Fitting a helical minibinder to replication factor A3

This site on replication factor A3, from Tremellomycetes fungi, poses a mixed chemical problem. Leucine, valine and isoleucine side chains line its helices and strands, with charged groups close by. A binder has to cover a nonpolar surface while leaving each nearby charge with water or a suitable partner.

Target sequence: MSRLGPEPRINSRLLSQFKGQTVRLTVKVVKLNGDTATVEASDGGPIGVVLPRDIHIEDPFVELIALVKDDLSVRALTNINLGKNIDMKAVDALVTLSNSSKGVGVLC

Starting minibinder, 83 residues: MSREEEDVRFAVGLLEYAIELEDDPEALELLGYSALFLAGGPAYVKYVRKYRDELLEKIERVKKKHPKFKKLFDMLEKEAKKQ

A model of the two together, with the target as the first chain:
């Protein structure tokens, strides 16, 4: 279990390992199409997002709490607007740390 | 506490670990960029302010122990002081 809260922080390469689980994604919004979006994860990978009516994406960068579906798209449950410019290299470093035995074992 | 506050407390923990590390460039880079995200995002500004003194004290200790990473931790120091 991640020490950053109940939902693990992941990127696109990790999606297949978290099917059926709720995860925390920091993403750049690429395209909005009403009830769906395409976003870019911290590793550069594209992710399809289903947006329920109560999810309002207002910034180019957002954090999503989302359910990973079997087709590796995600269903957004909540979002946090993160503004216009996020360093995705820094985000991916945090993802890597949170999913490595070095980061998990040491900070426990 | 909120997810945002927990993230800032986690950044403090990353700095504590960096102070204890020996020369491990890959680990130090990973820890520094992770902390930079957690301290620099607009969602974290209020909690960075709350923990500023602790963050700055630990950043200074990391910079003294690992002078090869001064530039990365100077960036982090700037974010912590920004508010």
């Amino acid at each position: 279990m991640s020490r950053l809260g109940p939902e693990p922080r992941i990127n696109s390469r990790l999606l297949s390992q978290f099917k059926g689980q709720t995860v925390r994604l920091t993403v750049k919004v690429v395209k909005l199409n009403g009830d769906t979006a395409t976003v870019e994860a911290s590793d550069g990978g594209p992710i399809g997002v289903v947006l329920p009516r109560d999810i309002h994406i207002e910034d180019p960068f957002v954090e999503l709490i989302a359910l990973v579906k079997d087709d590796l798209s995600v269903r957004a449950l909540t979002n946090i607007n993160l503004g216009k410019n996020i360093d995705m290299k820094a985000v991916d470093a945090l993802v890597t740390l949170s999913n490595s035995s070095k980061g998990v074992g040491v900070l426990c | 506490m909120s997810r945002e506050e927990e993230d800032v407390r986690f950044a403090v923990g990353l700095l504590e670990y960096a102070i204890e590390l020996e020369d491990d460039p890959e680990a130090l880079e990973l820890l520094g960029y992770s902390a930079l995200f957690l301290a620099g995002g607009p969602a974290y500004v209020k909690y960075v302010r709350k923990y500023r003194d602790e963050l700055l004290e630990k950043i200074e200790r990391v910079k003294k122990k690992h002078p090869k990473f001064k530039k990365l931790f100077d960036m982090l120091e700037k974010e912590a002081k920004k508010q």

All structures and outcomes here are computed, and none has been tested in the laboratory. Each variant makes a substitution in the incumbent, the best design so far, and is compared with it. A substitution is carried forward only when its variant becomes the incumbent.

1. What does R3Y do at the start of the binder's first helix? Predicted binding is essentially unchanged, so Arg3 stays. The arginine forms a salt bridge with target Glu7 and lies against target Ile65 and Arg24, despite sharing the latter's positive charge. Tyrosine keeps that packing, hydrogen-bonds to Glu7 and reaches target Ile80, while binder Phe10 gains contact with target Val106. Losing the salt bridge may offset the extra packing and the relief from repulsion.

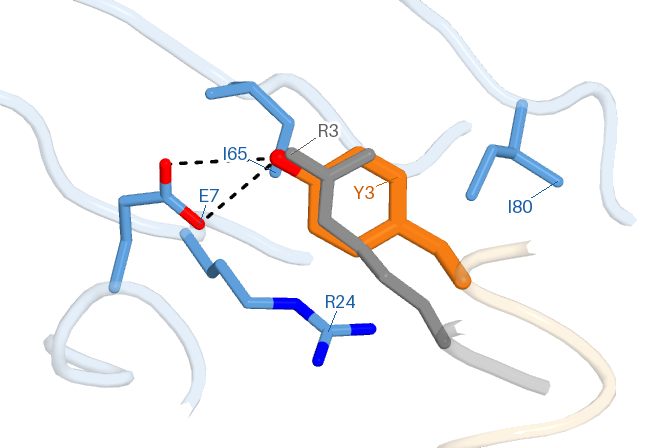
R3Y is shown with target Glu7, Arg24, Ile65 and Ile80, with the old side chain in gray, the new one in orange and target residues in blue. The close-ups each come from a single predicted structure, whose polar contacts are dashed; the discussion ignores those that don't recur across predictions.

2. How does L30W, in the second helix, fare? Predicted affinity is far lower. Binder Leu30 rests on Ala93 and Thr96 of a target helix, whereas the tryptophan variant cannot be placed reliably on the target. A helix surface probably leaves too little room here for a broad, rigid indole ring. Leu30 is retained.

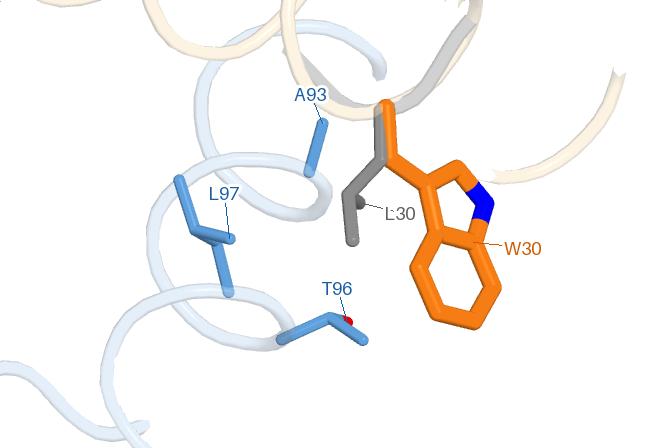
L30W is laid onto the earlier design's pose beside target Ala93, Thr96 and Leu97.

3. What follows from L38A, farther along the same helix? Predicted binding is reduced. Binder Leu38 meets target Leu94 in a nonpolar contact, and with alanine the binding arrangement becomes uncertain. A methyl group is probably too short to fill the space that leucine occupies, and the incumbent stands.

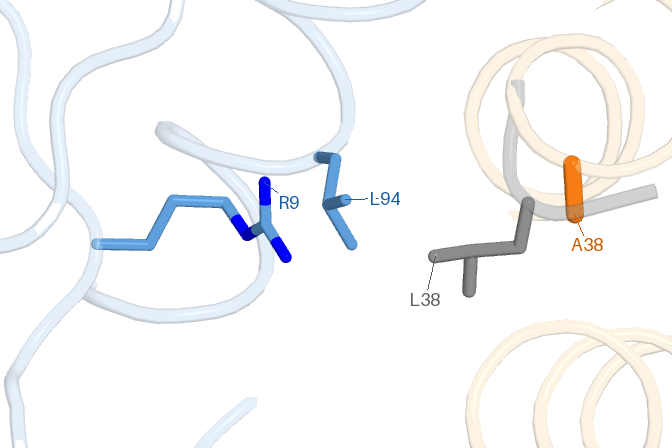
L38A appears with target Arg9 and Leu94.

4. How does the design respond to Y17L in the first helix? Its predicted affinity is much lower. Binder Tyr17 lies against target Val106, but the leucine variant yields no dependable model of the complex. Since leucine is also hydrophobic, the result suggests that the reach or flat shape of tyrosine matters. Tyr17 remains.

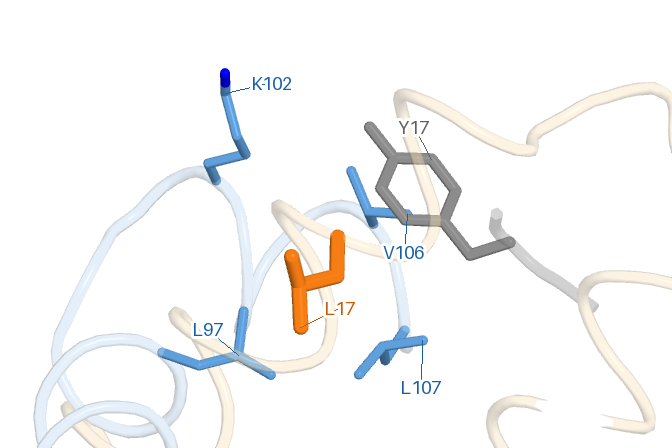
Y17L is overlaid on the earlier design's pose with target Leu97, Lys102, Val106 and Leu107.

5. What happens with L38Q, which puts an amide in the second helix? Predicted binding is reduced, and Leu38 is kept. The variant's placement is too uncertain to say what replaces leucine's contact with target Leu94. Glutamine has the length that alanine lacks, but its polar end is costly to bury. Together, the two variants suggest that this position needs both bulk and nonpolar character.

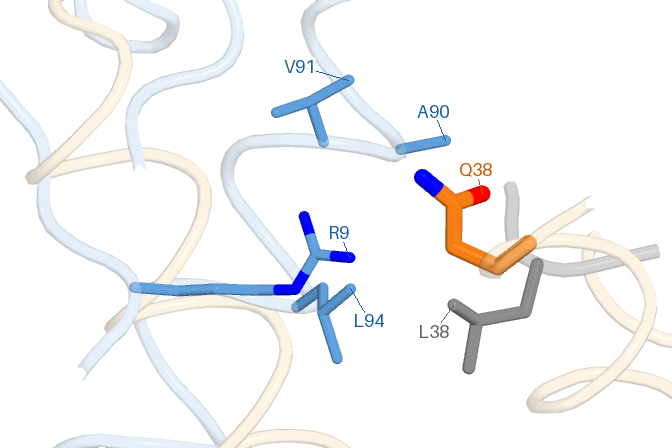
L38Q is laid onto the earlier design's pose near target Arg9, Ala90, Val91 and Leu94.

6. What is the effect of S34L, midway along the second helix? The variant has far lower predicted affinity and is set aside. Binder Ser34 sits against target Leu94 and hydrogen-bonds to its backbone, while leucine gives no trustworthy pose. A leucine side chain cannot make that bond, and its bulk may hold the helices apart. Nonpolar surroundings do not always call for a larger nonpolar residue.

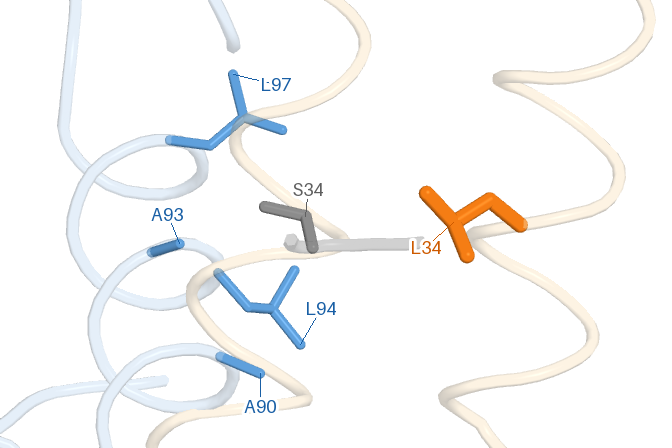
S34L is superimposed on the earlier design's pose with target Ala90, Ala93, Leu94 and Leu97.

7. What comes of D7Q, which removes a charge from the first helix? Predicted binding is reduced. Binder Asp7 forms salt bridges with target Arg9 and Arg24, and the glutamine variant has no well-defined position on the target. An amide can hydrogen-bond but cannot balance the arginines' positive charge, which is the likely cost. Asp7 stays.

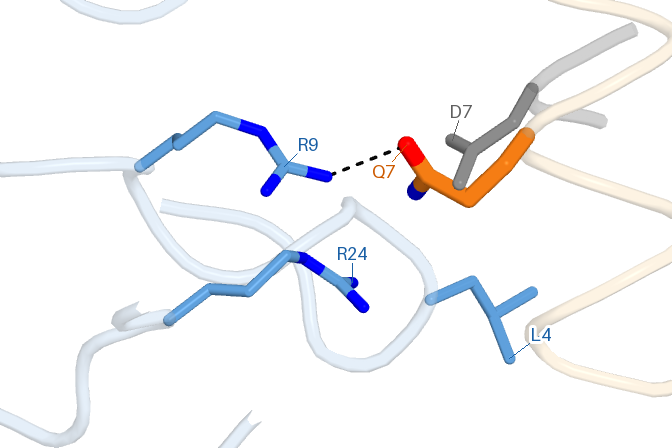
D7Q is drawn with target Leu4, Arg9 and Arg24.

8. How does S34Y, in the second helix, compare with the incumbent? Predicted affinity is far lower, so Ser34 remains. No reliable complex emerges to show whether anything replaces serine's hydrogen bond to the backbone of target Leu94. Tyrosine has a hydroxyl too, but carries it at the far end of a ring. With both leucine and tyrosine disfavored, limited space is the simplest inference.

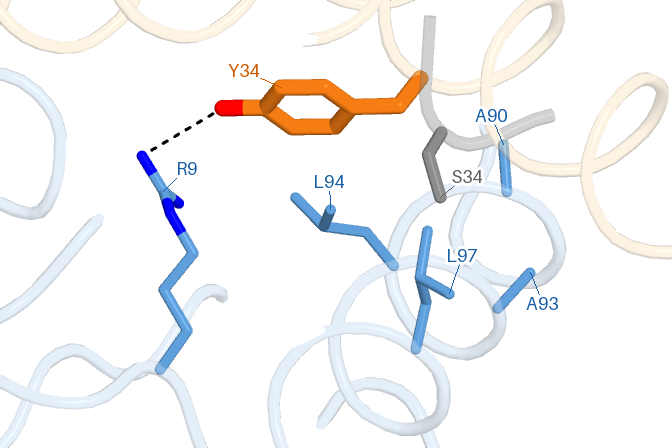
S34Y appears alongside target Arg9, Ala90, Ala93, Leu94 and Leu97.

9. What does L31I, an exchange of isomers in the second helix, do? Predicted binding is improved, and this variant becomes the incumbent. Binder Leu31 presses against target Leu97, whereas isoleucine only grazes it. Elsewhere, binder Tyr17 gains contact with target Lys102. Moving the branch point toward the backbone may let the helices settle differently, but the contacts do not clearly explain the gain.

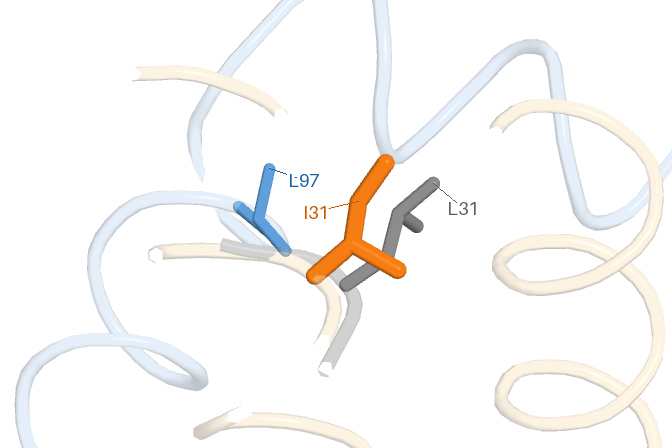
L31I is shown beside target Leu97.

10. How does G41P, in the loop between the second and third helices, fare? Predicted affinity is far higher, and Pro41 joins Ile31 in the incumbent. Glycine makes no lasting contact with the target, while proline lies against target Leu82 and Ile86. Binder Glu4 and Pro42 also gain contact with target Ile80 and Gly83, respectively, although binder Tyr44 loses a hydrogen bond to target Arg9. Proline plausibly helps both by covering nonpolar surface and by restricting a flexible loop.

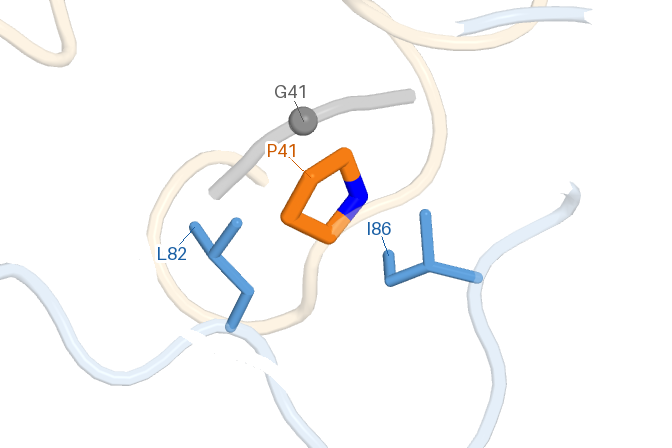
G41P is drawn with target Leu82 and Ile86.

11. What results from F10L in the first helix? Predicted affinity is higher, and the substitution is carried forward. Binder Phe10 contacts target Leu107 in the incumbent, while its replacement meets target Leu4 instead. The smaller, more flexible side chain may fit this nonpolar region more comfortably, though a change of partner alone does not establish why it is preferred.

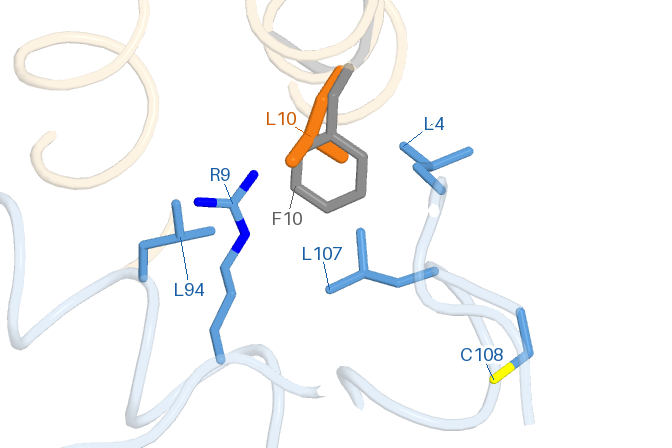
F10L appears with target Leu4, Arg9, Leu94, Leu107 and Cys108.

12. What happens when F37Y adds a hydroxyl to the second helix? Predicted binding is about the same, and Phe37 is kept. Its ring nestles among target Thr26, Ile86, Ala90, Val91 and Leu94. Tyrosine preserves these contacts and adds a hydrogen bond to Thr26. That bond may only repay the cost of taking the hydroxyl out of water.

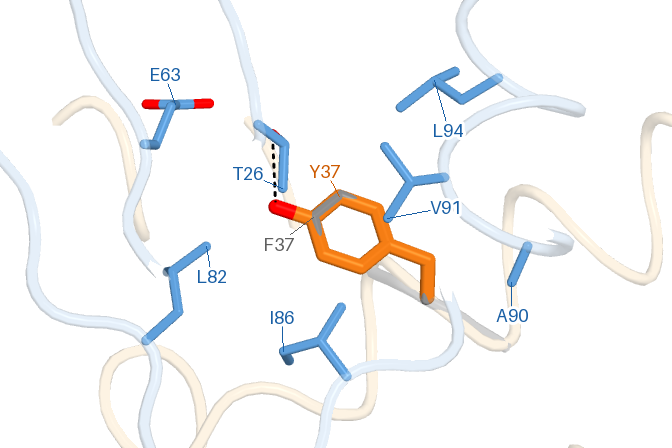
F37Y is shown among target Thr26, Glu63, Leu82, Ile86, Ala90, Val91 and Leu94.

13. And when Y33F removes a hydroxyl from that helix? Predicted binding is greatly reduced, so Tyr33 stays. The tyrosine lies along target Lys89 and Ala90, and the phenylalanine variant cannot be positioned with confidence. These contacts do not explain so large a loss, since no hydrogen bond from the hydroxyl to the target is seen. A polar tip may suit a partly exposed position, but that is conjecture.

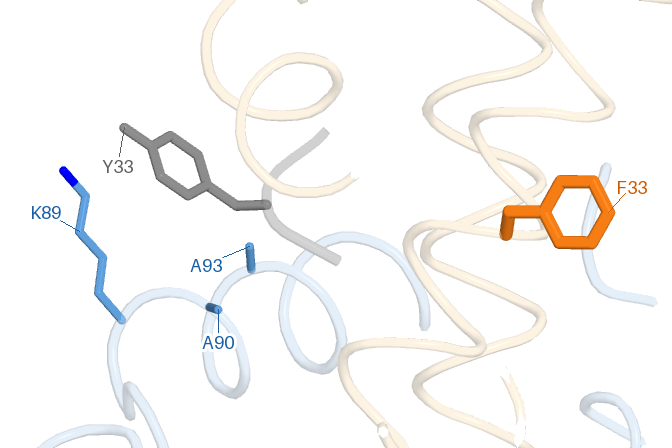
Y33F is overlaid on the earlier design's pose with target Lys89, Ala90 and Ala93.

14. What is the effect of P42M at the start of the third helix? It leaves predicted binding essentially unchanged and is not carried forward. Binder Pro42 rests on target Gly83, whereas methionine merely brushes target Leu82. The longer side chain appears to trade one modest contact for another without finding a pocket.

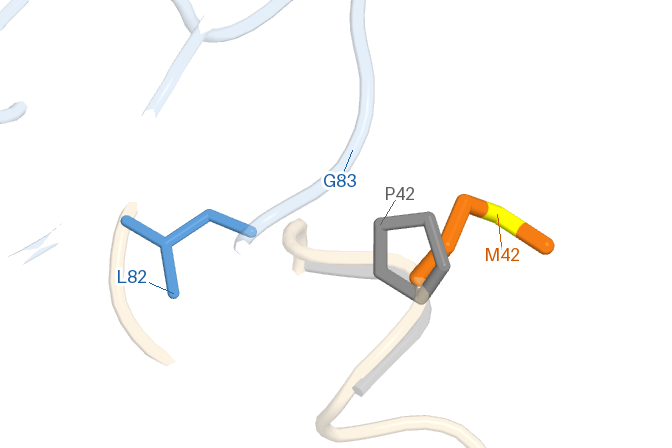
P42M is drawn beside target Leu82 and Gly83.

15. How does E4L, early in the first helix, turn out? Predicted affinity is about level, and Glu4 remains. Either side chain touches target Ile80. In the variant, binder Arg3 gains a salt bridge with target Glu7 but loses a hydrogen bond to target Thr78, and target Leu82 meets binder Ala43 while losing binder Pro41. These shifts may cancel, and glutamate's methylene groups may already supply enough nonpolar surface for Ile80.

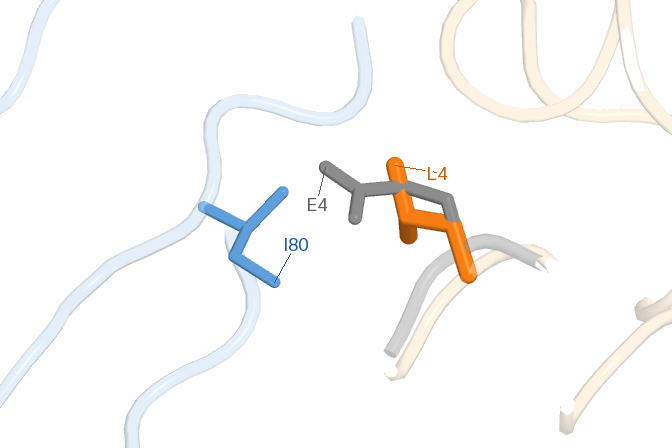
E4L appears next to target Ile80.

16. What does P41Y do in the loop after the second helix? Predicted affinity is much lower, and Pro41 is retained. Tyrosine keeps proline's contact with target Ile86 but not with target Leu82. Binder Arg3 gains a salt bridge with target Glu7, while losing its salt bridge, hydrogen bond and packing with target Glu63, Thr78 and Ile80, respectively. These distant changes suggest that the binder shifts. Proline outranks both glycine and tyrosine, probably because it combines compact packing with a constrained backbone.

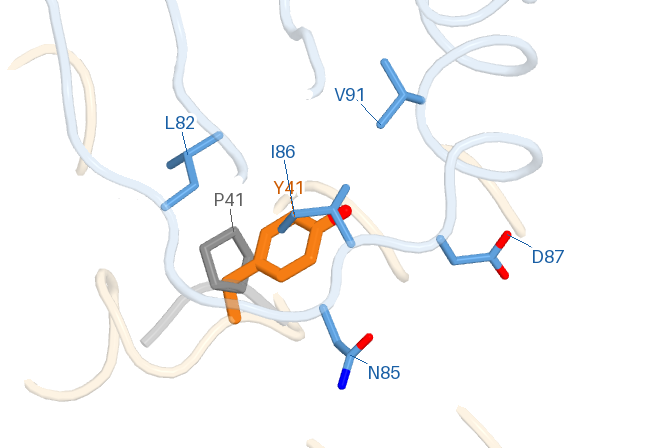
P41Y is shown with target Leu82, Asn85, Ile86, Asp87 and Val91.

The best design of the series carries F10L + L31I + G41P. Its predicted affinity is far higher than that of the starting design, and its interface is modelled with confidence.

Final sequence: MSREEEDVRLAVGLLEYAIELEDDPEALELIGYSALFLAGPPAYVKYVRKYRDELLEKIERVKKKHPKFKKLFDMLEKEAKKQ

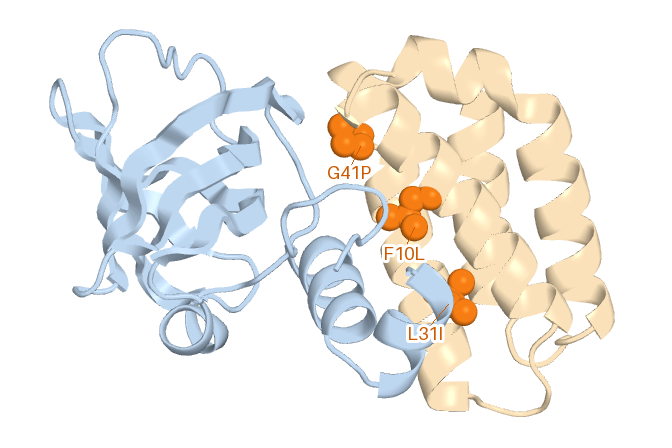
The whole final complex is shown with the target in pale blue, the binder in pale orange and the side chains that differ from the start as orange spheres.

What does this target want from a binder? The predictions favor a closely fitted second helix: a small serine at binder position 34 to bond with the backbone of target Leu94, a nonpolar side chain of leucine's size at 38, and tyrosine at 33. An aromatic ring at 37 fills the neighboring hollow, with or without a hydroxyl. They also favor isoleucine at 31, leucine at 10, tyrosine at 17, and proline at 41 against target Leu82 and Ile86.

Among the charges, the predictions favor an acidic residue at binder position 7, facing target Arg9 and Arg24. Binder Asp24 pairs with target Lys102, and binder Leu14 covers target Leu97 and Leu107, but neither is varied here. Binder positions 3, 4 and 42 tolerate the substitutions tried. For predicted binding, the things to avoid are added bulk at 30 or 34, a short or polar residue at 38, loss of the charge at 7, loss of tyrosine at 17 or 33, and a very flexible or bulky residue at 41.